# Fitting a helical minibinder to a cold shock protein

A phenylalanine lay exposed on a β-strand of Probable cold shock protein A, with other aromatic side chains nearby and charged loops around them. This surface was the site for an 84-residue minibinder. Every structure and binding effect described here came from computational prediction, and none was measured.

Target sequence: MALGTVKWFNSEKGYGFIATDGGPDVFVHYSAIQMEGFRTLSEGDRVEFEVQAGRDGRSQASDVRKP

Starting binder: SPRMKKKELLEMMVDLALKLVEKTKGDPEKYKKAMRLLSVVATMLREAEESEEEVDVEEVLFELGKKGVPPDIRKELQKELEKQ

A script chose the mutations and made each candidate from the current lead, initially the starting binder.

## 1. Leu18Ala and Arg36Lys

Leu18, in the binder's first helix, rested against target Lys13, while Arg36, in the second, grazed target Arg55. Under Leu18Ala and Arg36Lys, predicted affinity fell sharply, and the pair was dropped. No reliable bound arrangement emerged. Alanine may have been too short to cover the hydrocarbon stem of Lys13, but the two mutations were not tested separately.

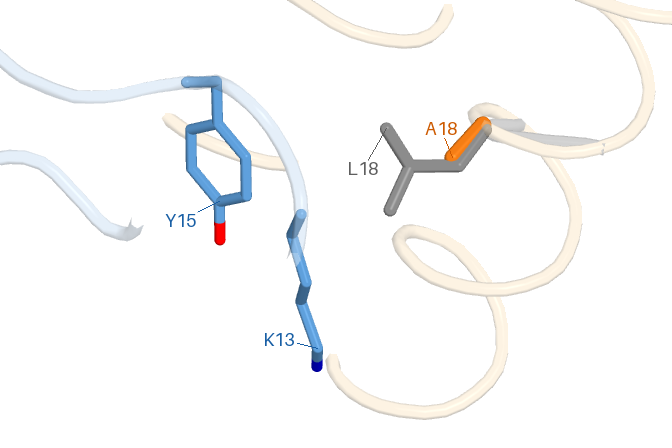
Leu18Ala overlaid on the lead's pose, with the old side chain gray, the new one orange, and target Lys13 and Tyr15 blue. Throughout, dashed lines are the polar contacts of just the one model drawn; the discussion ignores those that don't recur across predictions.

## 2. Leu18Tyr

The same leucine beside target Lys13 became tyrosine. The Leu18Tyr variant looked, in the model, like a far worse binder than the current lead and was discarded. Its position on the target was uncertain. A flat, rigid ring probably fitted poorly where the branched leucine had sat.

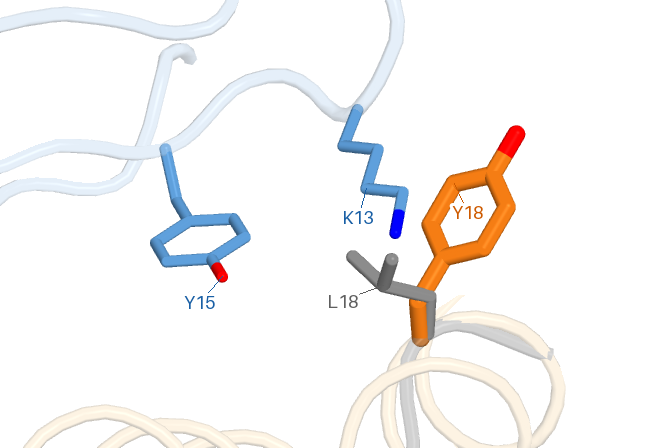
Leu18Tyr overlaid on the lead's pose, beside target Lys13 and Tyr15.

## 3. Leu38His

Binder Leu38, in helix 2, lay against the ring of target Phe27. Predicted engagement by the Leu38His variant waned drastically, so leucine stayed. There was no dependable complex to inspect, but a polar imidazole would plausibly make a poor substitute in a greasy contact.

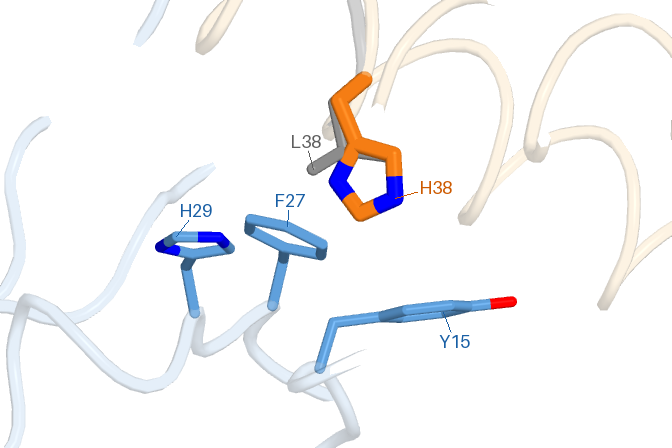
Leu38His superimposed on the lead's pose, with target Tyr15, Phe27 and His29.

## 4. Ala42Gln

One turn along helix 2, the methyl group of Ala42 nestled among target Tyr15, Phe17 and Phe27. Under Ala42Gln, computed affinity dropped steeply, and the lead stood. The binder no longer docked convincingly. Most likely the three rings left little room for a long side chain with a polar tip.

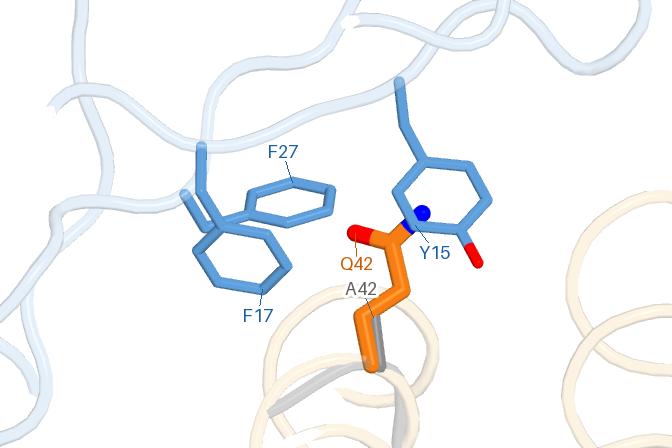
Ala42Gln laid onto the lead's pose among target Tyr15, Phe17 and Phe27.

## 5. Glu47Ile

Binder Glu47, also in helix 2, formed a salt bridge with target Arg58. The Glu47Ile variant was predicted to bind neither better nor worse than the current lead and was not adopted. Isoleucine made no lasting contact with the target. The bridge therefore seemed to contribute little, as often happens when water competes for both charges.

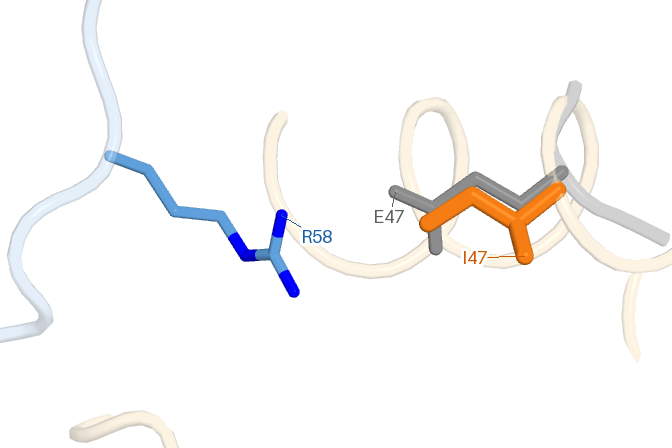
Glu47Ile shown with target Arg58.

## 6. Asp15Tyr and Arg36Tyr

Two charged binder residues became tyrosines: Asp15 of helix 1, which had a salt bridge to target Lys13, and Arg36, which brushed target Arg55. Modelled engagement weakened severely, and neither mutation was kept. The prediction gave no trustworthy placement. Losing the ion pair, or adding bulk at either position, could have been responsible.

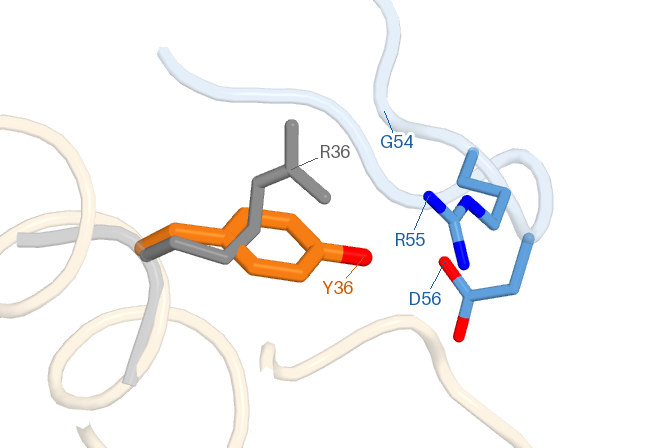
Arg36Tyr overlaid on the lead's pose, near target Gly54, Arg55 and Asp56.

## 7. Leu38Phe

The binder leucine against target Phe27 was exchanged for phenylalanine. Under Leu38Phe, expected affinity went far down, leaving the lead unchanged. The binding geometry was again doubtful. Since polar and nonpolar rings had both fared badly, this position appeared to depend on leucine's size and shape, with hydrophobicity alone insufficient.

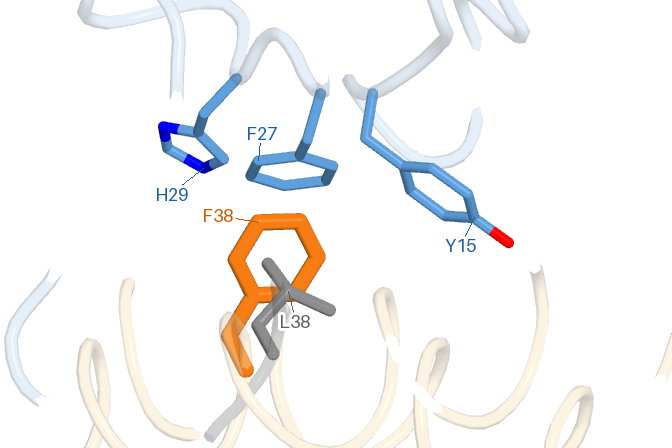
Leu38Phe with target Tyr15, Phe27 and His29.

## 8. Leu18Trp

Tryptophan took the place of binder Leu18, next to target Lys13. The Leu18Trp variant looked like a worse binder in the prediction and was set aside, though the loss was smaller than with tyrosine. It could not be placed with confidence, so contacts did not explain that difference. Both results suggested that an aliphatic side chain fitted better than a ring.

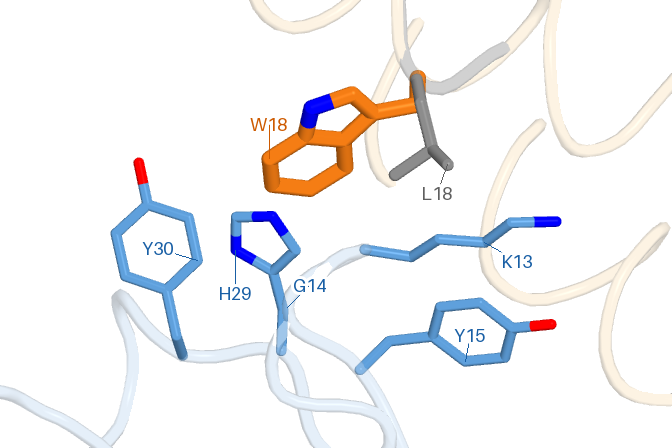
Leu18Trp laid onto the lead's pose, with target Lys13, Gly14, Tyr15, His29 and Tyr30.

## 9. Arg46Lys

Binder Arg46, in helix 2, lay against target Phe17 and Asp25 and made a salt bridge with the latter. Predicted engagement by the Arg46Lys variant intensified, and it became the current lead. Lysine preserved both the packing and the bridge, although its charge came close to target Lys7. The contacts did not account for the gain; perhaps the slimmer side chain settled more easily beside the ring.

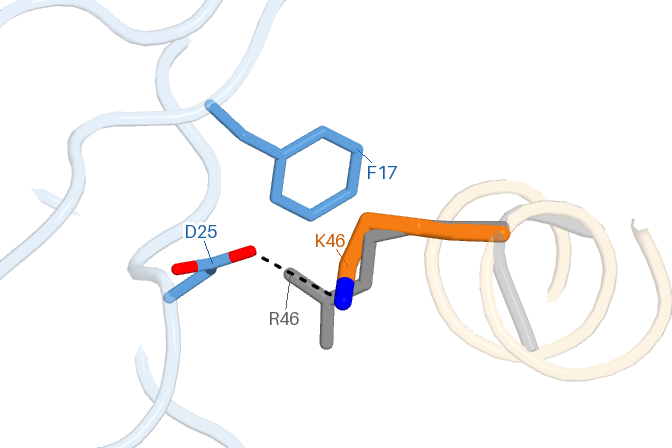
Arg46Lys beside target Phe17 and Asp25.

## 10. Met35His

Met35, early in the binder's second helix, leaned on target His29. Under Met35His, modelled affinity fell a long way, and methionine was retained. No well-defined complex resulted. A flexible thioether can mould itself to a ring, which the stiffer, more polar histidine presumably could not do here.

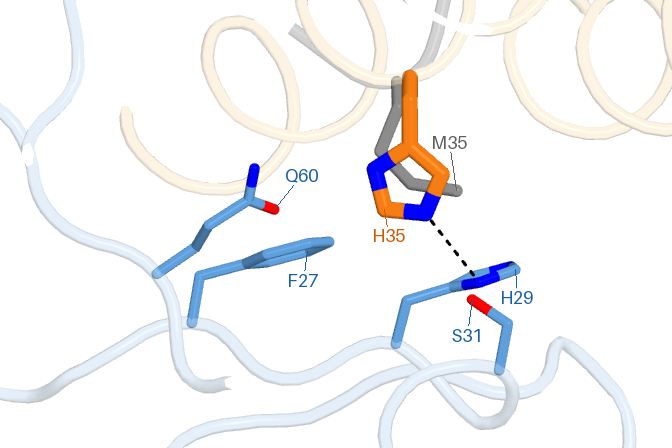
Met35His with target Phe27, His29, Ser31 and Gln60.

## 11. Ala42Ser

This mutation added only a hydroxyl to the binder alanine facing target Tyr15, Phe17 and Phe27. The Ala42Ser variant was computed to be a much worse binder than the current lead and was rejected. Its docking was unresolved. Together with glutamine, serine suggested that this spot tolerated neither added bulk nor polarity well, since even a hydroxyl is costly to bury without a partner.

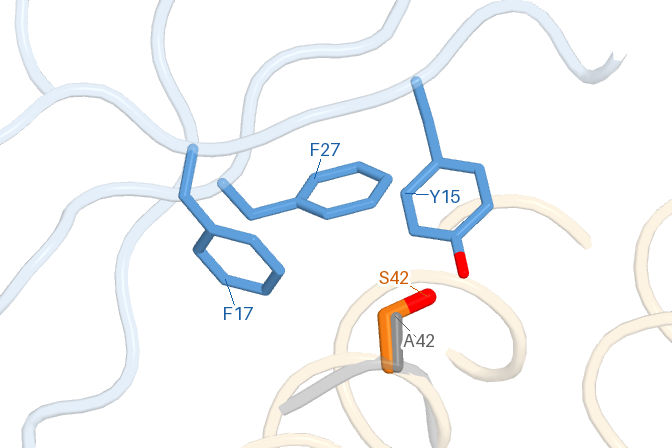
Ala42Ser superimposed on the lead's pose, facing target Tyr15, Phe17 and Phe27.

## 12. Met35Thr and Thr43Leu

In binder helix 2, Met35 touched target His29 and Thr43 touched target Arg58. With Met35Thr and Thr43Leu together, predicted engagement waned, and the lead held. Thr35 only skimmed target His29 and Gln60, whereas Leu43 reached both Phe17 and Arg58. The thinner contact at position 35 was a plausible cause, though the leucine could also have contributed.

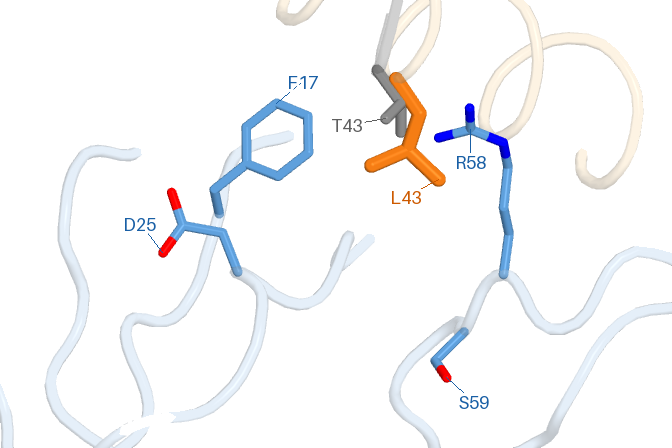
Thr43Leu with target Phe17, Asp25, Arg58 and Ser59.

## 13. Ser39Thr

Binder Ser39 sat in helix 2 against target Phe27. Under Ser39Thr, computed affinity went up, and this candidate took over as lead. Threonine kept the ring contact. Elsewhere, binder Arg36 gained a hydrogen bond to the backbone of target Arg58, and binder Lys67 came to rest against that same arginine. The extra methyl may have filled a small gap and subtly reseated the binder.

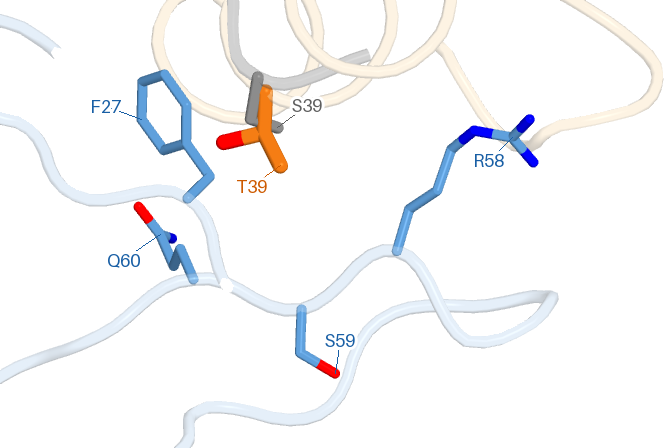
Ser39Thr near target Phe27, Arg58, Ser59 and Gln60.

## 14. Val14Met

Val14, in the binder's first helix, abutted target Tyr15. The Val14Met variant looked like a weaker binder in the model and went no further. Methionine still met Tyr15, and binder Leu38 even picked up target His29, so the contacts left the loss unexplained. Immobilizing a longer, more flexible chain may have cost more than it returned.

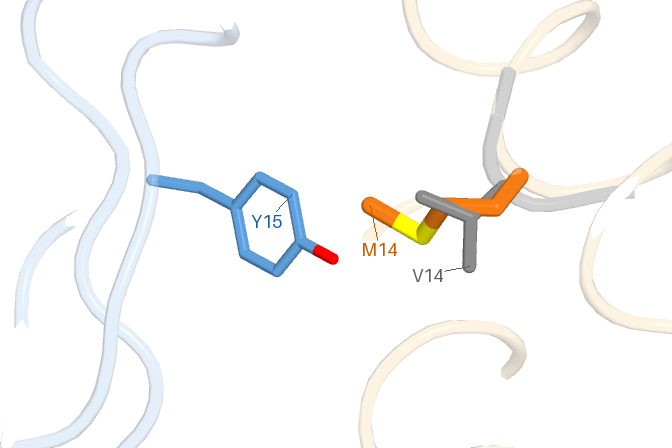
Val14Met next to target Tyr15.

## 15. Asp56Ser and Lys67Ala

The binder's own Asp56 lay in a loop with no stable target contact. Its Lys67, in helix 3, pressed against target Arg58, bringing two positive charges together. With Asp56Ser and Lys67Ala, predicted engagement intensified greatly, and both were carried forward.

Ser56 likewise made no lasting contact, while Ala67 settled against the target's Asp56. Binder Arg36 gained a salt bridge to that aspartate and Thr39 a hydrogen bond to target Gln60, although Ala42 lost touch with target Phe17. Relief of charge repulsion, letting the target loop fit more closely, was the likeliest explanation, but neither mutation was tested alone.

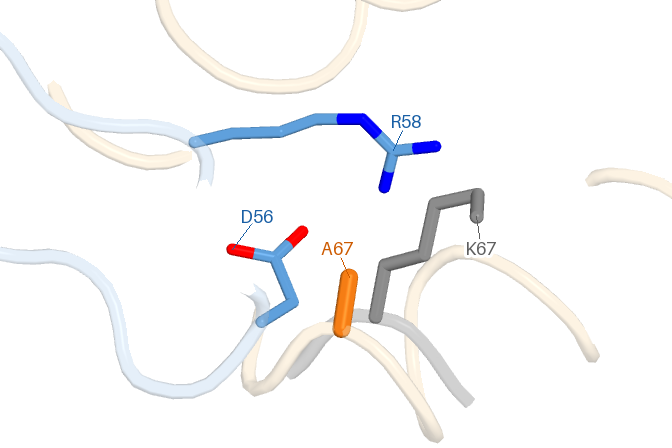
Lys67Ala with target Asp56 and Arg58.

## 16. Leu64Val and Ala67Gln

In binder helix 3, Leu64 had no persistent target contact, and Ala67 touched target Asp56. Under Leu64Val and Ala67Gln, expected affinity went down, and the lead was kept. Gln67 hydrogen-bonded to target Asp56 and lay against Arg58. Binder Glu63 gained a salt bridge with target Arg58, and binder Lys66 a backbone hydrogen bond to target Arg55, but the bridge from Arg36 to target Asp56 disappeared. Glutamine may have displaced a more useful interaction, or valine may have loosened the binder's own packing.

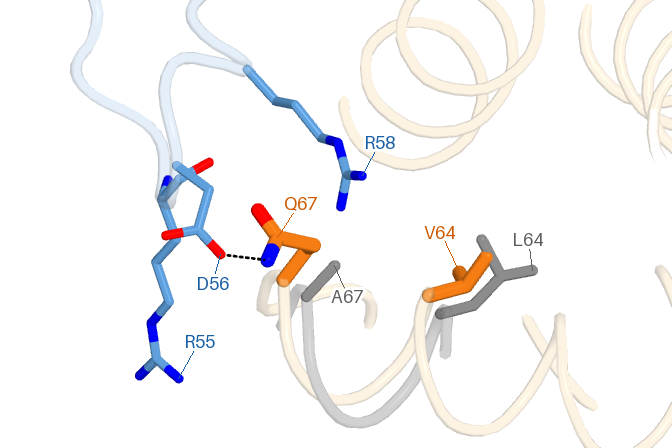
Ala67Gln and Leu64Val with target Arg55, Asp56 and Arg58.

## 17. Tyr31Gly

Binder Tyr31, in helix 2, made a hydrogen bond to target Ser31. The Tyr31Gly variant was predicted to bind about as well as the current lead, which stayed in place. Glycine had no regular contact with the target, so that hydrogen bond was apparently dispensable.

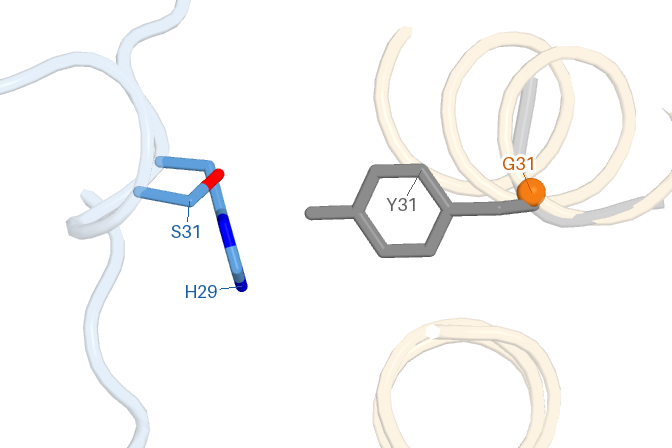
Tyr31Gly beside target His29 and Ser31.

## The best design and what the target favored

The best design was candidate 15, which carried Ser39Thr, Arg46Lys, Asp56Ser and Lys67Ala. It was predicted to bind far better than the starting binder, through a confidently modelled interface.

Final binder: SPRMKKKELLEMMVDLALKLVEKTKGDPEKYKKAMRLLTVVATMLKEAEESEEEVSVEEVLFELGKAGVPPDIRKELQKELEKQ

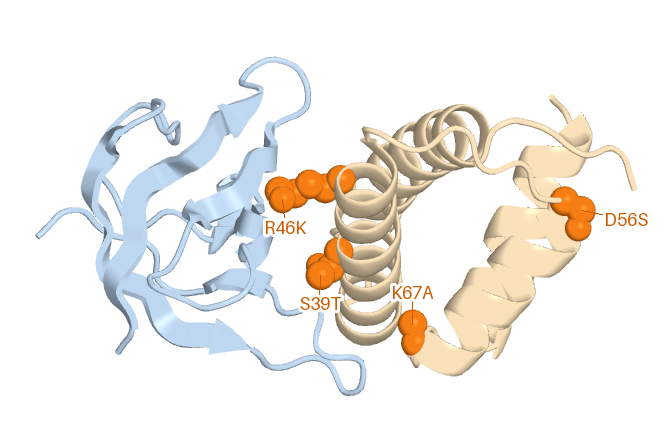
The whole final complex, with the target pale blue, the binder pale orange and the side chains that differ from the start as orange spheres.

The predictions favored a second helix that met the target's rings with closely fitting, non-aromatic side chains: a flexible Met35 on target His29, a branched Leu38 on Phe27, and a tiny Ala42 against Tyr15 and Phe27. Threonine was preferred to serine at binder position 39, where it touched target Phe27 and ultimately hydrogen-bonded to Gln60. From the first helix, aliphatic Val14 and Leu18 covered target Tyr15, with the leucine also lying along Lys13.

Around this core, the favored design matched charges, pairing binder Lys46 with target Asp25, Arg36 with target Asp56, and Asp15 with target Lys13. Lysine outperformed arginine at position 46. A small, neutral residue seemed to suit binder position 67, although that evidence came only from paired mutations. The polar contacts of binder Tyr31 and Glu47 could each be lost at little predicted cost.

The predictions argued against rings at binder positions 18 and 38, histidine at 35, methionine at 14, larger polar side chains at 42, and probably a positive charge beside target Arg58. Extra contacts did not by themselves raise predicted affinity, and the favorable single mutations were conservative ones that preserved the packing against the target's aromatic surface.